Side-chain replacements in a nanobody designed against a Pseudoduganella DUF6881 domain-containing protein

Target, the DUF6881 domain-containing protein: MIYVDVLWLHTDDALPVRIVSELDAQRYEVRKLEFFRTRGVGFAESDFAFGSTELDPAPVPELPQINADTRRHGAEISAQEFEALWRQYASA

Starting nanobody (the binder), numbered sequentially along the chain: EVQLVESGGGLVQAGGSLRLSCVASGITLGRYALAWYRQPPGNERDWVATISLAYTTYADSVKGRFTVSRDNAKNTLYLQMNSLEPEDTATYYCWDYRNKIWGQGTLVTVSS

Backbone model:
């Protein structure tokens, strides 16, 4: 599993400002958290979705491609870091 | 029912530009990942570009020349193709990742 944490700089309150994802080996989303400026956290996994958050059927690009846009700042995180965020936000 | 209809293809000289359109129905753009693929004559379909919620990505062969975008009000995906080369000659298709549906295709021919 691959874990990525992406900050997304924009002014649209309907879009998340942070996306934290668990990806399979082909970089398809398995679990995801979306953090919004003015509302709570959306989350999704294979059979569950909360809020407007859904798993994207397209693969997530590699970090160099994500980071090529100055409005996005992506980093790989550990499974432990992801699980802590998931426990904190997906049980709400 | 989900449908994708491409348009904007044609004959263009090398170095020229075209903008392709893909009109979607049965989905609301803005959340759904869509892609452009192309099939050169006698070859397999090759990936060109993807647009998802937060990301756009491009095949190396088109980076800096092609731009994918969408207009949610018109439910339309675009591919702006600049600095066209004869190797870009192909039928261009849009692809819906969620419903696994292809459009009918639009032919682009780039002459030298």
């Amino acid at each position: 599993m691959i874990y990525v944490d992406v900050l997304w700089l924009h002014t649209d309150d309907a879009l998340p400002v942070r996306i934290v994802s668990e990806l399979d080996a082909q970089r398809y989303e398995v679990r995801k958290l979306e953090f919004f400026r003015t509302r709570g956290v959306g989350f999704a996994e294979s059979d569950f979705a909360f809020g407007s958050t859904e798993l994207d059927p397209a693969p997530v690009p590699e970090l160099p491609q994500i980071n090529a846009d100055t409005r996005r700042h992506g980093a790989e995180i550990s499974a432990q870091e992801f699980e802590a965020l998931w426990r904190q936000y997906a049980s709400a | 029912e989900v449908q994708l209809v491409e348009s904007g293809g044609g004959l263009v000289q090398a170095g020229g530009s075209l903008r392709l359109s893909c009109v979607a129905s049965g989905i609301t753009l803005g959340r759904y990942a869509l892609a452009w693929y192309r099939q050169p004559p006698g070859n397999e379909r090759d990936w060109v570009a993807t647009i998802s919620l937060a990301y756009t990505t491009y095949a190396d062969s088109v980076k800096g020349r092609f731009t994918v975008s969408r207009d949610n009000a018109k439910n339309t995906l675009y591919l702006q193709m600049n600095s066209l080369e004869p190797e870009d000659t192909a039928t261009y298709y849009c692809w819906d990742y969620r419903n696994k549906i292809w459009g009918q295709g639009t032919l682009v021919t780039v002459s030298s």

All structures and binding effects described here were inferred by computation, not observed.

(1) Where Tyr97→Asp was made in CDR3, the binder's predicted affinity fell. The tyrosine had rested against target Pro57, which the aspartate only grazed, and binder Tyr55 exchanged target Arg72 for Val6. A short, charged side chain was probably a poor substitute for an aromatic ring beside proline. The starting design remained the running best.

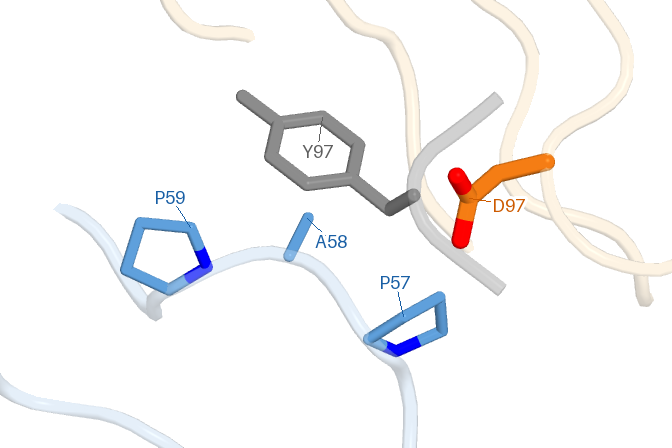
Tyr97→Asp beside target Pro57, Ala58 and Pro59, with the old side chain in gray, the new one in orange and the target's residues in blue. Only one of the repeated predictions is pictured each time, with dashes for its possible hydrogen bonds; the text goes by what most predictions agree on, which may be fewer bonds.

(2) Once Ser52→Asn was made in CDR2, the binder was predicted to grip the target more loosely than the running best. The serine had lightly brushed target Asp56, whereas the asparagine packed against it. The closer contact did not explain the decline, and serine was kept.

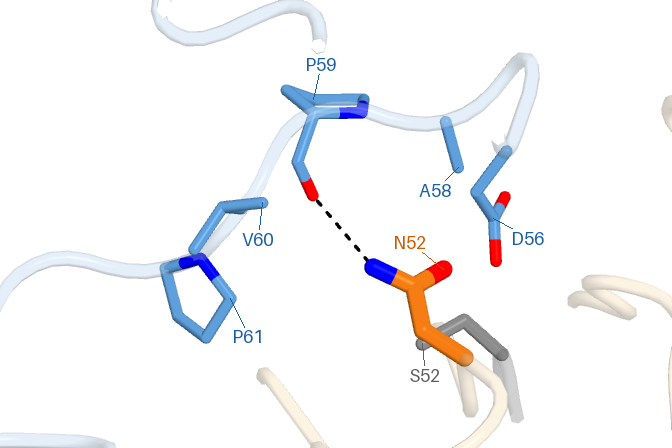
Ser52→Asn with target Asp56 and Ala58 to Pro61.

(3) Bearing Thr57→Ser in CDR2, the binder was predicted to bind more strongly. The threonine had made only glancing contact with target Pro61 and Gln65, while the serine settled against Pro61. Binder Tyr55 traded target Arg72 for Val6, and binder Ala33 loosened from target Pro57. Removing the branching methyl group may have let this position sit better on Pro61. This variant became the running best.

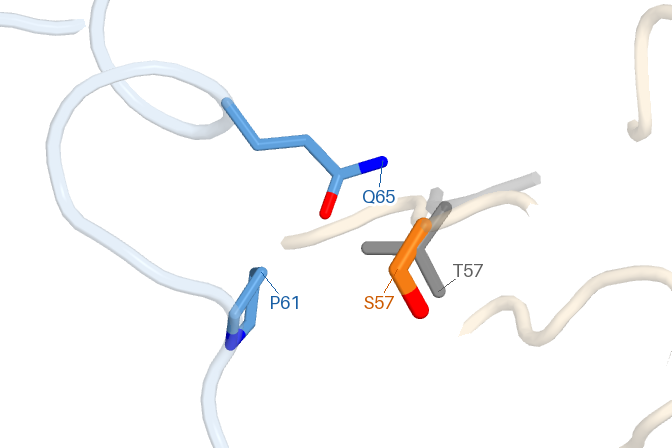
Thr57→Ser with target Pro61 and Gln65.

(4) Ala33→Met was examined in CDR1, and predicted binding was greatly diminished. The alanine had lain at the edge of contact with target Asp56, Pro57 and Ala58. With methionine, no reliable complex could be modelled, perhaps because the longer side chain lacked room against this loop.

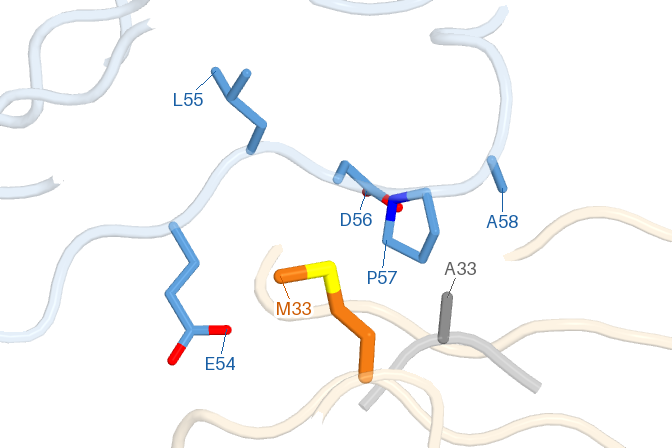
Ala33→Met with the target loop from Glu54 to Ala58.

(5) The effect of Ala33→Tyr, relative to the running best, was to reduce predicted binding sharply. The ring packed against target Glu54, Asp56 and Pro57, and binder Thr50, Ser52 and Ser57 gained contacts along the same loop. However, binder Leu53 left target Trp8, and binder Arg31 moved away from target Lys32 and its salt bridge with Glu34. Together with the methionine result, this suggested that bulk at position 33 disturbed the fit even when it added contacts. Alanine was retained.

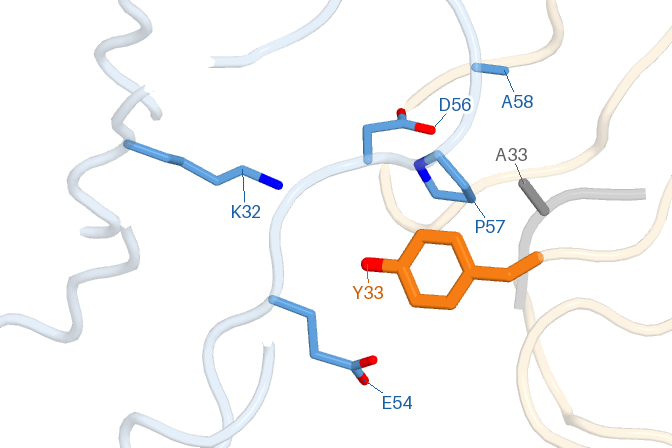
Ala33→Tyr with target Lys32, Glu54, Asp56, Pro57 and Ala58.

(6) The Tyr55→Lys variant, set against the running best, was predicted to be a much weaker binder. This CDR2 tyrosine had nestled among target Val6, Val60, Pro61 and Ile66, and the lysine variant had no dependable bound arrangement. A flexible, charged chain was probably ill suited to that hydrophobic cluster.

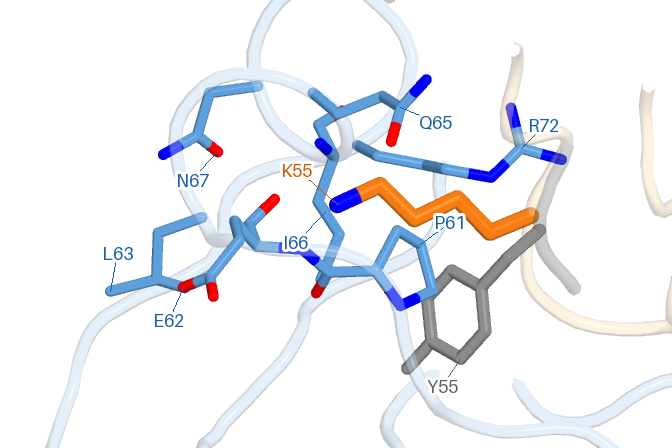
Tyr55→Lys, laid onto the earlier design's pose, near target Pro61, Ile66 and Arg72.

(7) Where Tyr55→Arg was made, predicted affinity dropped steeply. Again the complex could not be modelled with confidence. Arginine's flat guanidinium group apparently could not stand in for a ring on the nonpolar patch, and its charge may have been unwelcome near target Arg72.

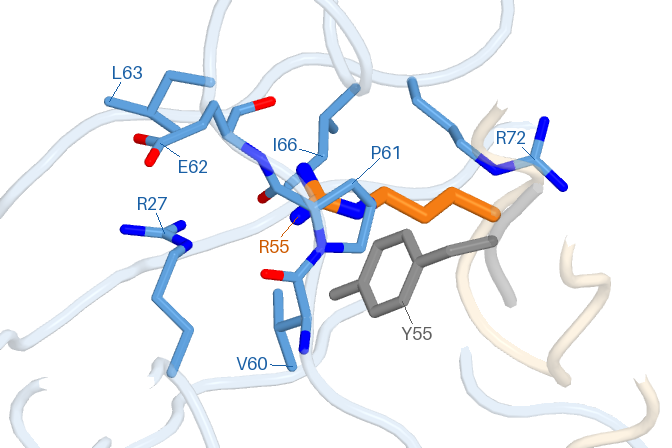
Tyr55→Arg, laid onto the earlier design's pose, near target Val60, Pro61, Ile66 and Arg72.

(8) Once Arg31→Lys was made in CDR1, the binder was expected to hold the target more tightly than the running best. The arginine had formed a salt bridge with target Glu34 and a hydrogen bond to the backbone of target Ser52, but had also lain near the like charge of target Lys32. The lysine gave up all three, merely skimming target Ser52 and Glu54. Elsewhere, binder Ser52 gained a hydrogen bond to target Asp56, binder Ala33 regained target Pro57, and binder Tyr55 regained target Arg72, while binder Leu53 left target Trp8 and Pro16. Relief of repulsion and better seating on the loop may have outweighed the lost bonds. This variant became the running best.

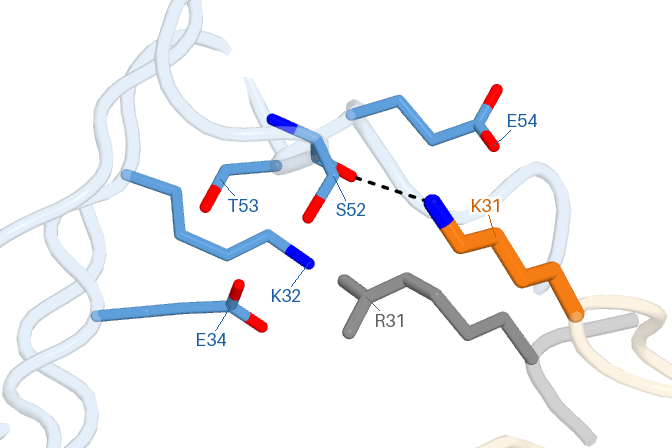
Arg31→Lys with target Lys32, Glu34, Ser52 and Glu54.

(9) Bearing Tyr55→Trp, the binder was predicted to bind less strongly. The indole kept all the tyrosine's partners, target Val6, Val60, Pro61, Ile66 and Arg72, and also reached Ile19. Binder Leu53 picked up target Glu54, binder Arg98 picked up target Pro57, and binder Ala54 lost target Trp8. The contacts offered no clear cause, although the larger ring may have fitted less comfortably. Tyrosine stayed.

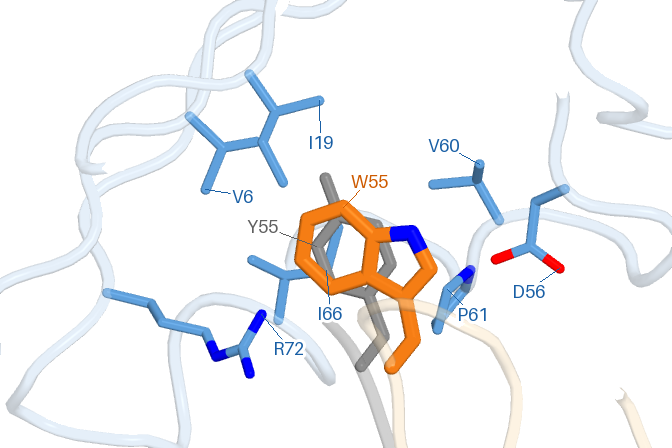
Tyr55→Trp among target Val6, Ile19, Val60, Pro61, Ile66 and Arg72.

(10) Ala54→Trp was tested in CDR2, and it severely diminished predicted binding. The alanine had lain against target Trp8, with its backbone hydrogen-bonded to target Arg72. The variant could not be placed reliably on the target, plausibly because an indole was too large for so close an approach.

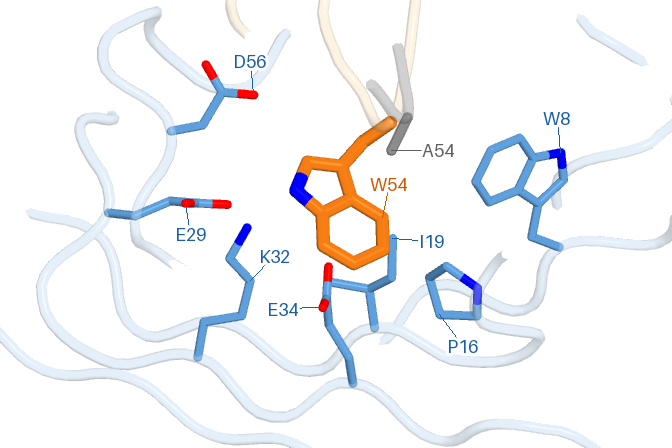
Ala54→Trp, laid onto the earlier design's pose, near target Trp8, Pro16 and Ile19.

(11) What Tyr58→Phe in CDR2 did to predicted binding was essentially nothing. Both residues hydrogen-bonded to target Gln65 through their backbone, so the hydroxyl appeared dispensable. Binder Leu53, Arg98 and Ala54 shifted their contacts just as in variant 9. The running best kept its tyrosine.

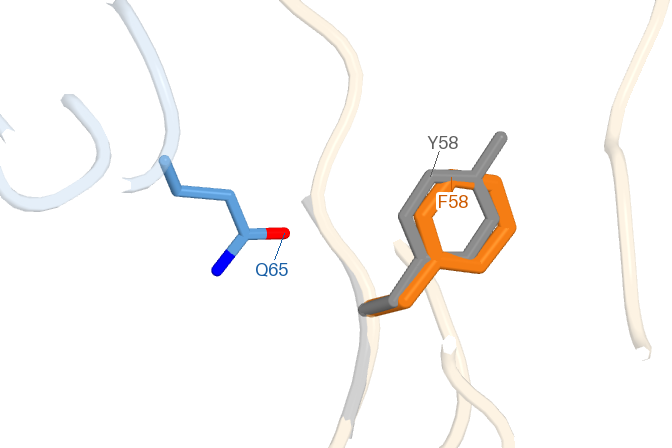
Tyr58→Phe with target Gln65.

(12) The variant combining Gly30→Thr in CDR1 with Ser57→Phe in CDR2 was predicted to be a stronger binder than the running best. Position 30 made no lasting contact with the target as either residue. At position 57, the phenylalanine kept the serine's contact with target Pro61 and extended to Gln65. Binder Leu53 and Arg98 gained target Glu54 and Pro57 respectively, and binder Ala54 lost target Trp8, but these shifts had also occurred in variants 9 and 11 without benefit. An aromatic face on proline was chemically reasonable, yet neither replacement was tested alone, so neither could be credited. Both were carried forward in the new running best.

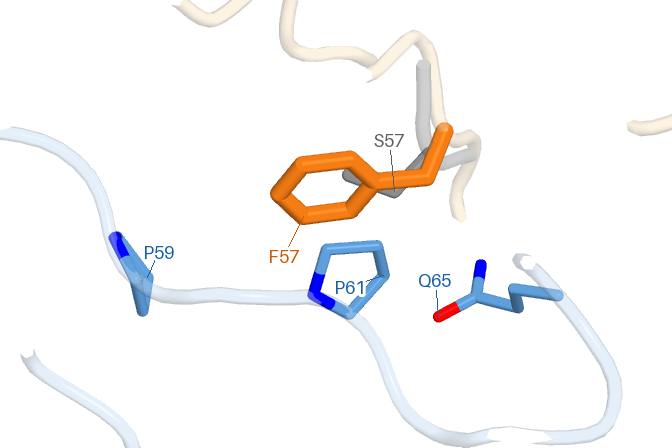
Ser57→Phe with target Pro59, Pro61 and Gln65.

(13) Where Tyr97→Leu was made, predicted affinity fell markedly. The tyrosine now spanned target Pro57, Ala58 and Pro59, whereas leucine covered only the first two. Binder Arg98 gained a hydrogen bond to the backbone of target Leu55, but binder Tyr55 lost target Val6, and binder Phe57 and Tyr58 both lost target Gln65. Hydrophobicity alone seemed insufficient here, and the broad ring may have helped to keep CDR2 seated as well.

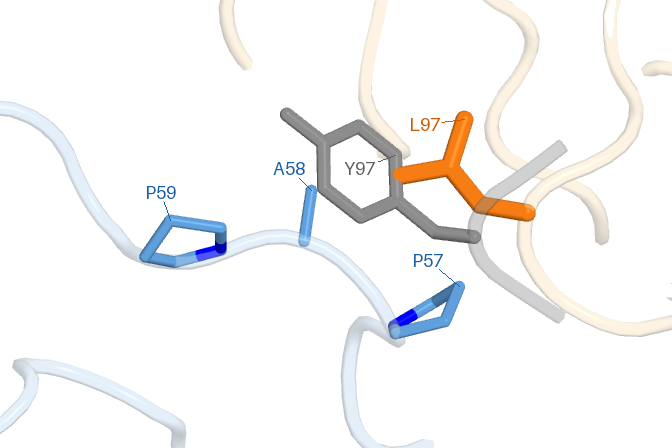
Tyr97→Leu with target Pro57, Ala58 and Pro59.

(14) Once Tyr55→Asp was made, the binder was predicted to grip far more loosely than the running best. No trustworthy complex emerged to replace the tyrosine's contacts with the hydrophobic cluster and target Arg72. Although aspartate could in principle pair with that arginine, this mostly nonpolar site appeared to disfavor charge of either sign.

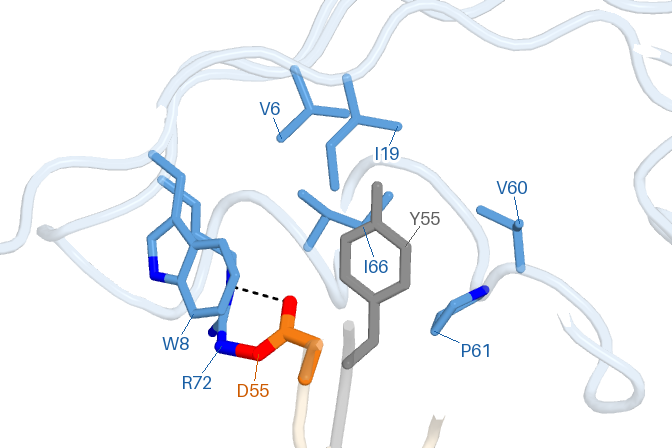
Tyr55→Asp with target Val6, Val60, Pro61, Ile66 and Arg72.

(15) Bearing both Leu53→Ser and Tyr55→Trp in CDR2, the binder was predicted to bind much less strongly. The leucine had packed against target Glu54, Asp56 and Pro57, with a backbone hydrogen bond to Asp56, whereas the serine offered only a hydrogen bond to Asp56. The tryptophan retained the tyrosine's partners. Since tryptophan alone had been unfavorable in an earlier design, the loss could not be assigned solely to the missing leucine. Neither replacement was kept.

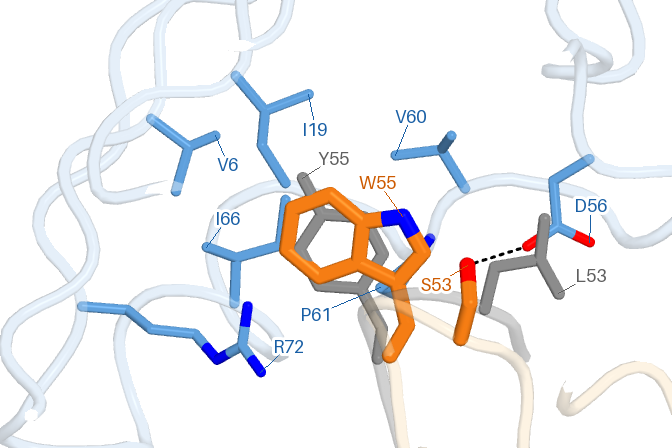
Leu53→Ser and Tyr55→Trp with target Val6, Asp56, Val60, Pro61, Ile66 and Arg72.

(16) Leu53→Asp was examined, and predicted binding was strongly diminished. The leucine's packing and backbone hydrogen bond gave way to faint contact with target Trp8 and Asp56, and binder Tyr55 lost target Val6. As with serine, the likely cost was lost nonpolar surface, here perhaps compounded by repulsion from target Glu54 and Asp56.

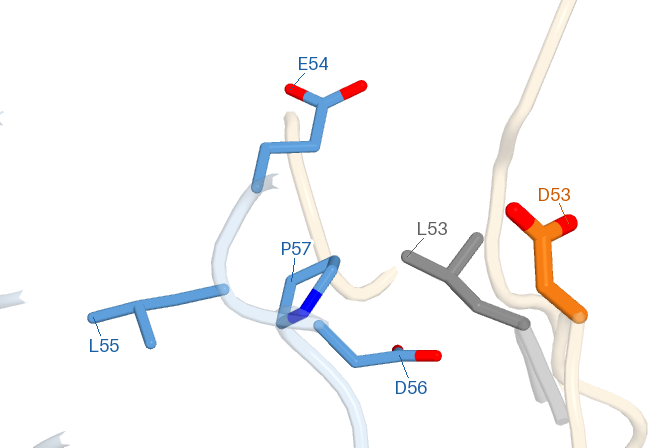
Leu53→Asp with target Glu54, Leu55, Asp56 and Pro57.

(17) The effect of Thr50→Arg in CDR2 was a large reduction in predicted binding. The threonine had scarcely met target Ala58. The arginine reached target Pro59, but binder Tyr55 lost target Val6 and binder Tyr58 lost its hydrogen bond to target Gln65. The long, charged side chain may have nudged CDR2 out of position, and threonine was retained.

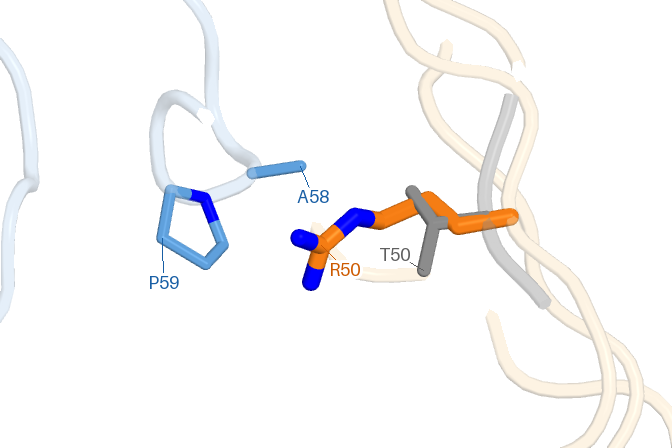
Thr50→Arg with target Ala58 and Pro59.

(18) The Tyr97→Arg variant, set against the running best, was a far weaker binder in the prediction. The tyrosine had covered target Pro57 to Pro59, and with arginine the bound arrangement was uncertain. Like the aspartate and leucine results, this pointed to a preference for an aromatic ring over that nonpolar stretch.

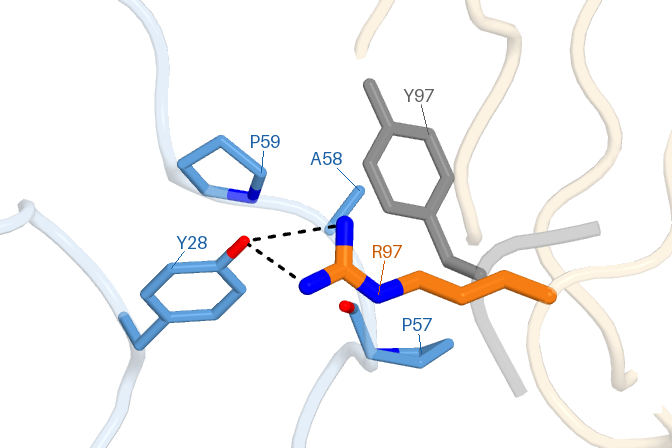
Tyr97→Arg with target Tyr28, Pro57, Ala58 and Pro59.

(19) Where Ala54→Val in CDR2 and Tyr97→Arg in CDR3 were made together, predicted affinity dropped sharply. The alanine's backbone had bonded to target Arg72 and the tyrosine had lain along the proline-rich loop, but the variant gave no credible complex. Tyr97→Arg alone had done the same, so the valine's effect remained unknown. Neither replacement was adopted.

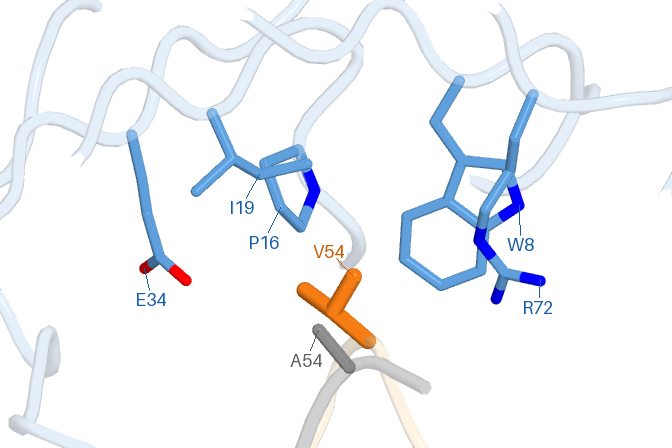
Ala54→Val with target Trp8, Pro16, Ile19 and Arg72.

The best design overall was variant 12, which differed from the start by Gly30→Thr, Arg31→Lys and Thr57→Phe (by way of serine). It was predicted to bind far better than the starting design, and its interface was modelled with confidence.

Final nanobody: EVQLVESGGGLVQAGGSLRLSCVASGITLTKYALAWYRQPPGNERDWVATISLAYTFYADSVKGRFTVSRDNAKNTLYLQMNSLEPEDTATYYCWDYRNKIWGQGTLVTVSS

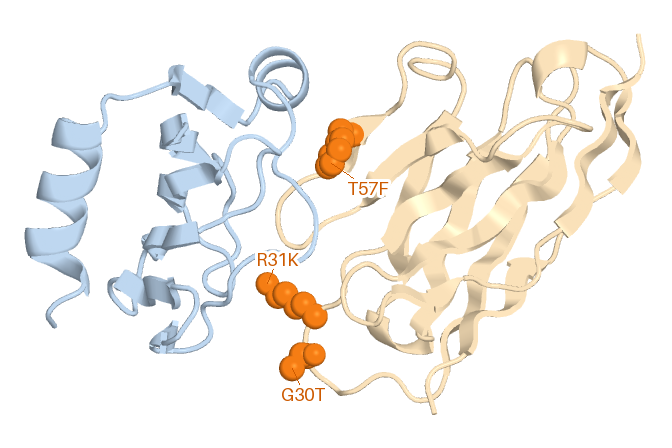
The final complex, with the target in pale blue, the binder in pale orange and the side chains that differ from the start as orange spheres.

The predictions favored a binder that covered the target loop from Glu54 to Pro61 and the adjoining hydrophobic cluster, chiefly through two tyrosines and a leucine. Binder Tyr55 sat among target Val6, Val60, Pro61, Ile66 and Arg72, binder Tyr97 lay across target Pro57 to Pro59, and binder Leu53 packed along target Glu54, Asp56 and Pro57. Around them, binder Phe57, introduced together with Thr30, covered target Pro61 and Gln65, and binder Arg98 formed a salt bridge with target Glu54. Hydrogen bonds joined binder Ser52 to target Asp56, and the backbones of binder residues 53, 54 and 58 to target Asp56, Arg72 and Gln65 respectively.

On the binder, the predictions also favored small side chains at positions 33, 50, 52 and 54 and lysine over arginine at 31, and they accepted tyrosine or phenylalanine at 58. They disfavored charge at 53, 55 or 97, tryptophan at 55, loss of the ring at 97, and added bulk that gained local contacts at the expense of the surrounding fit.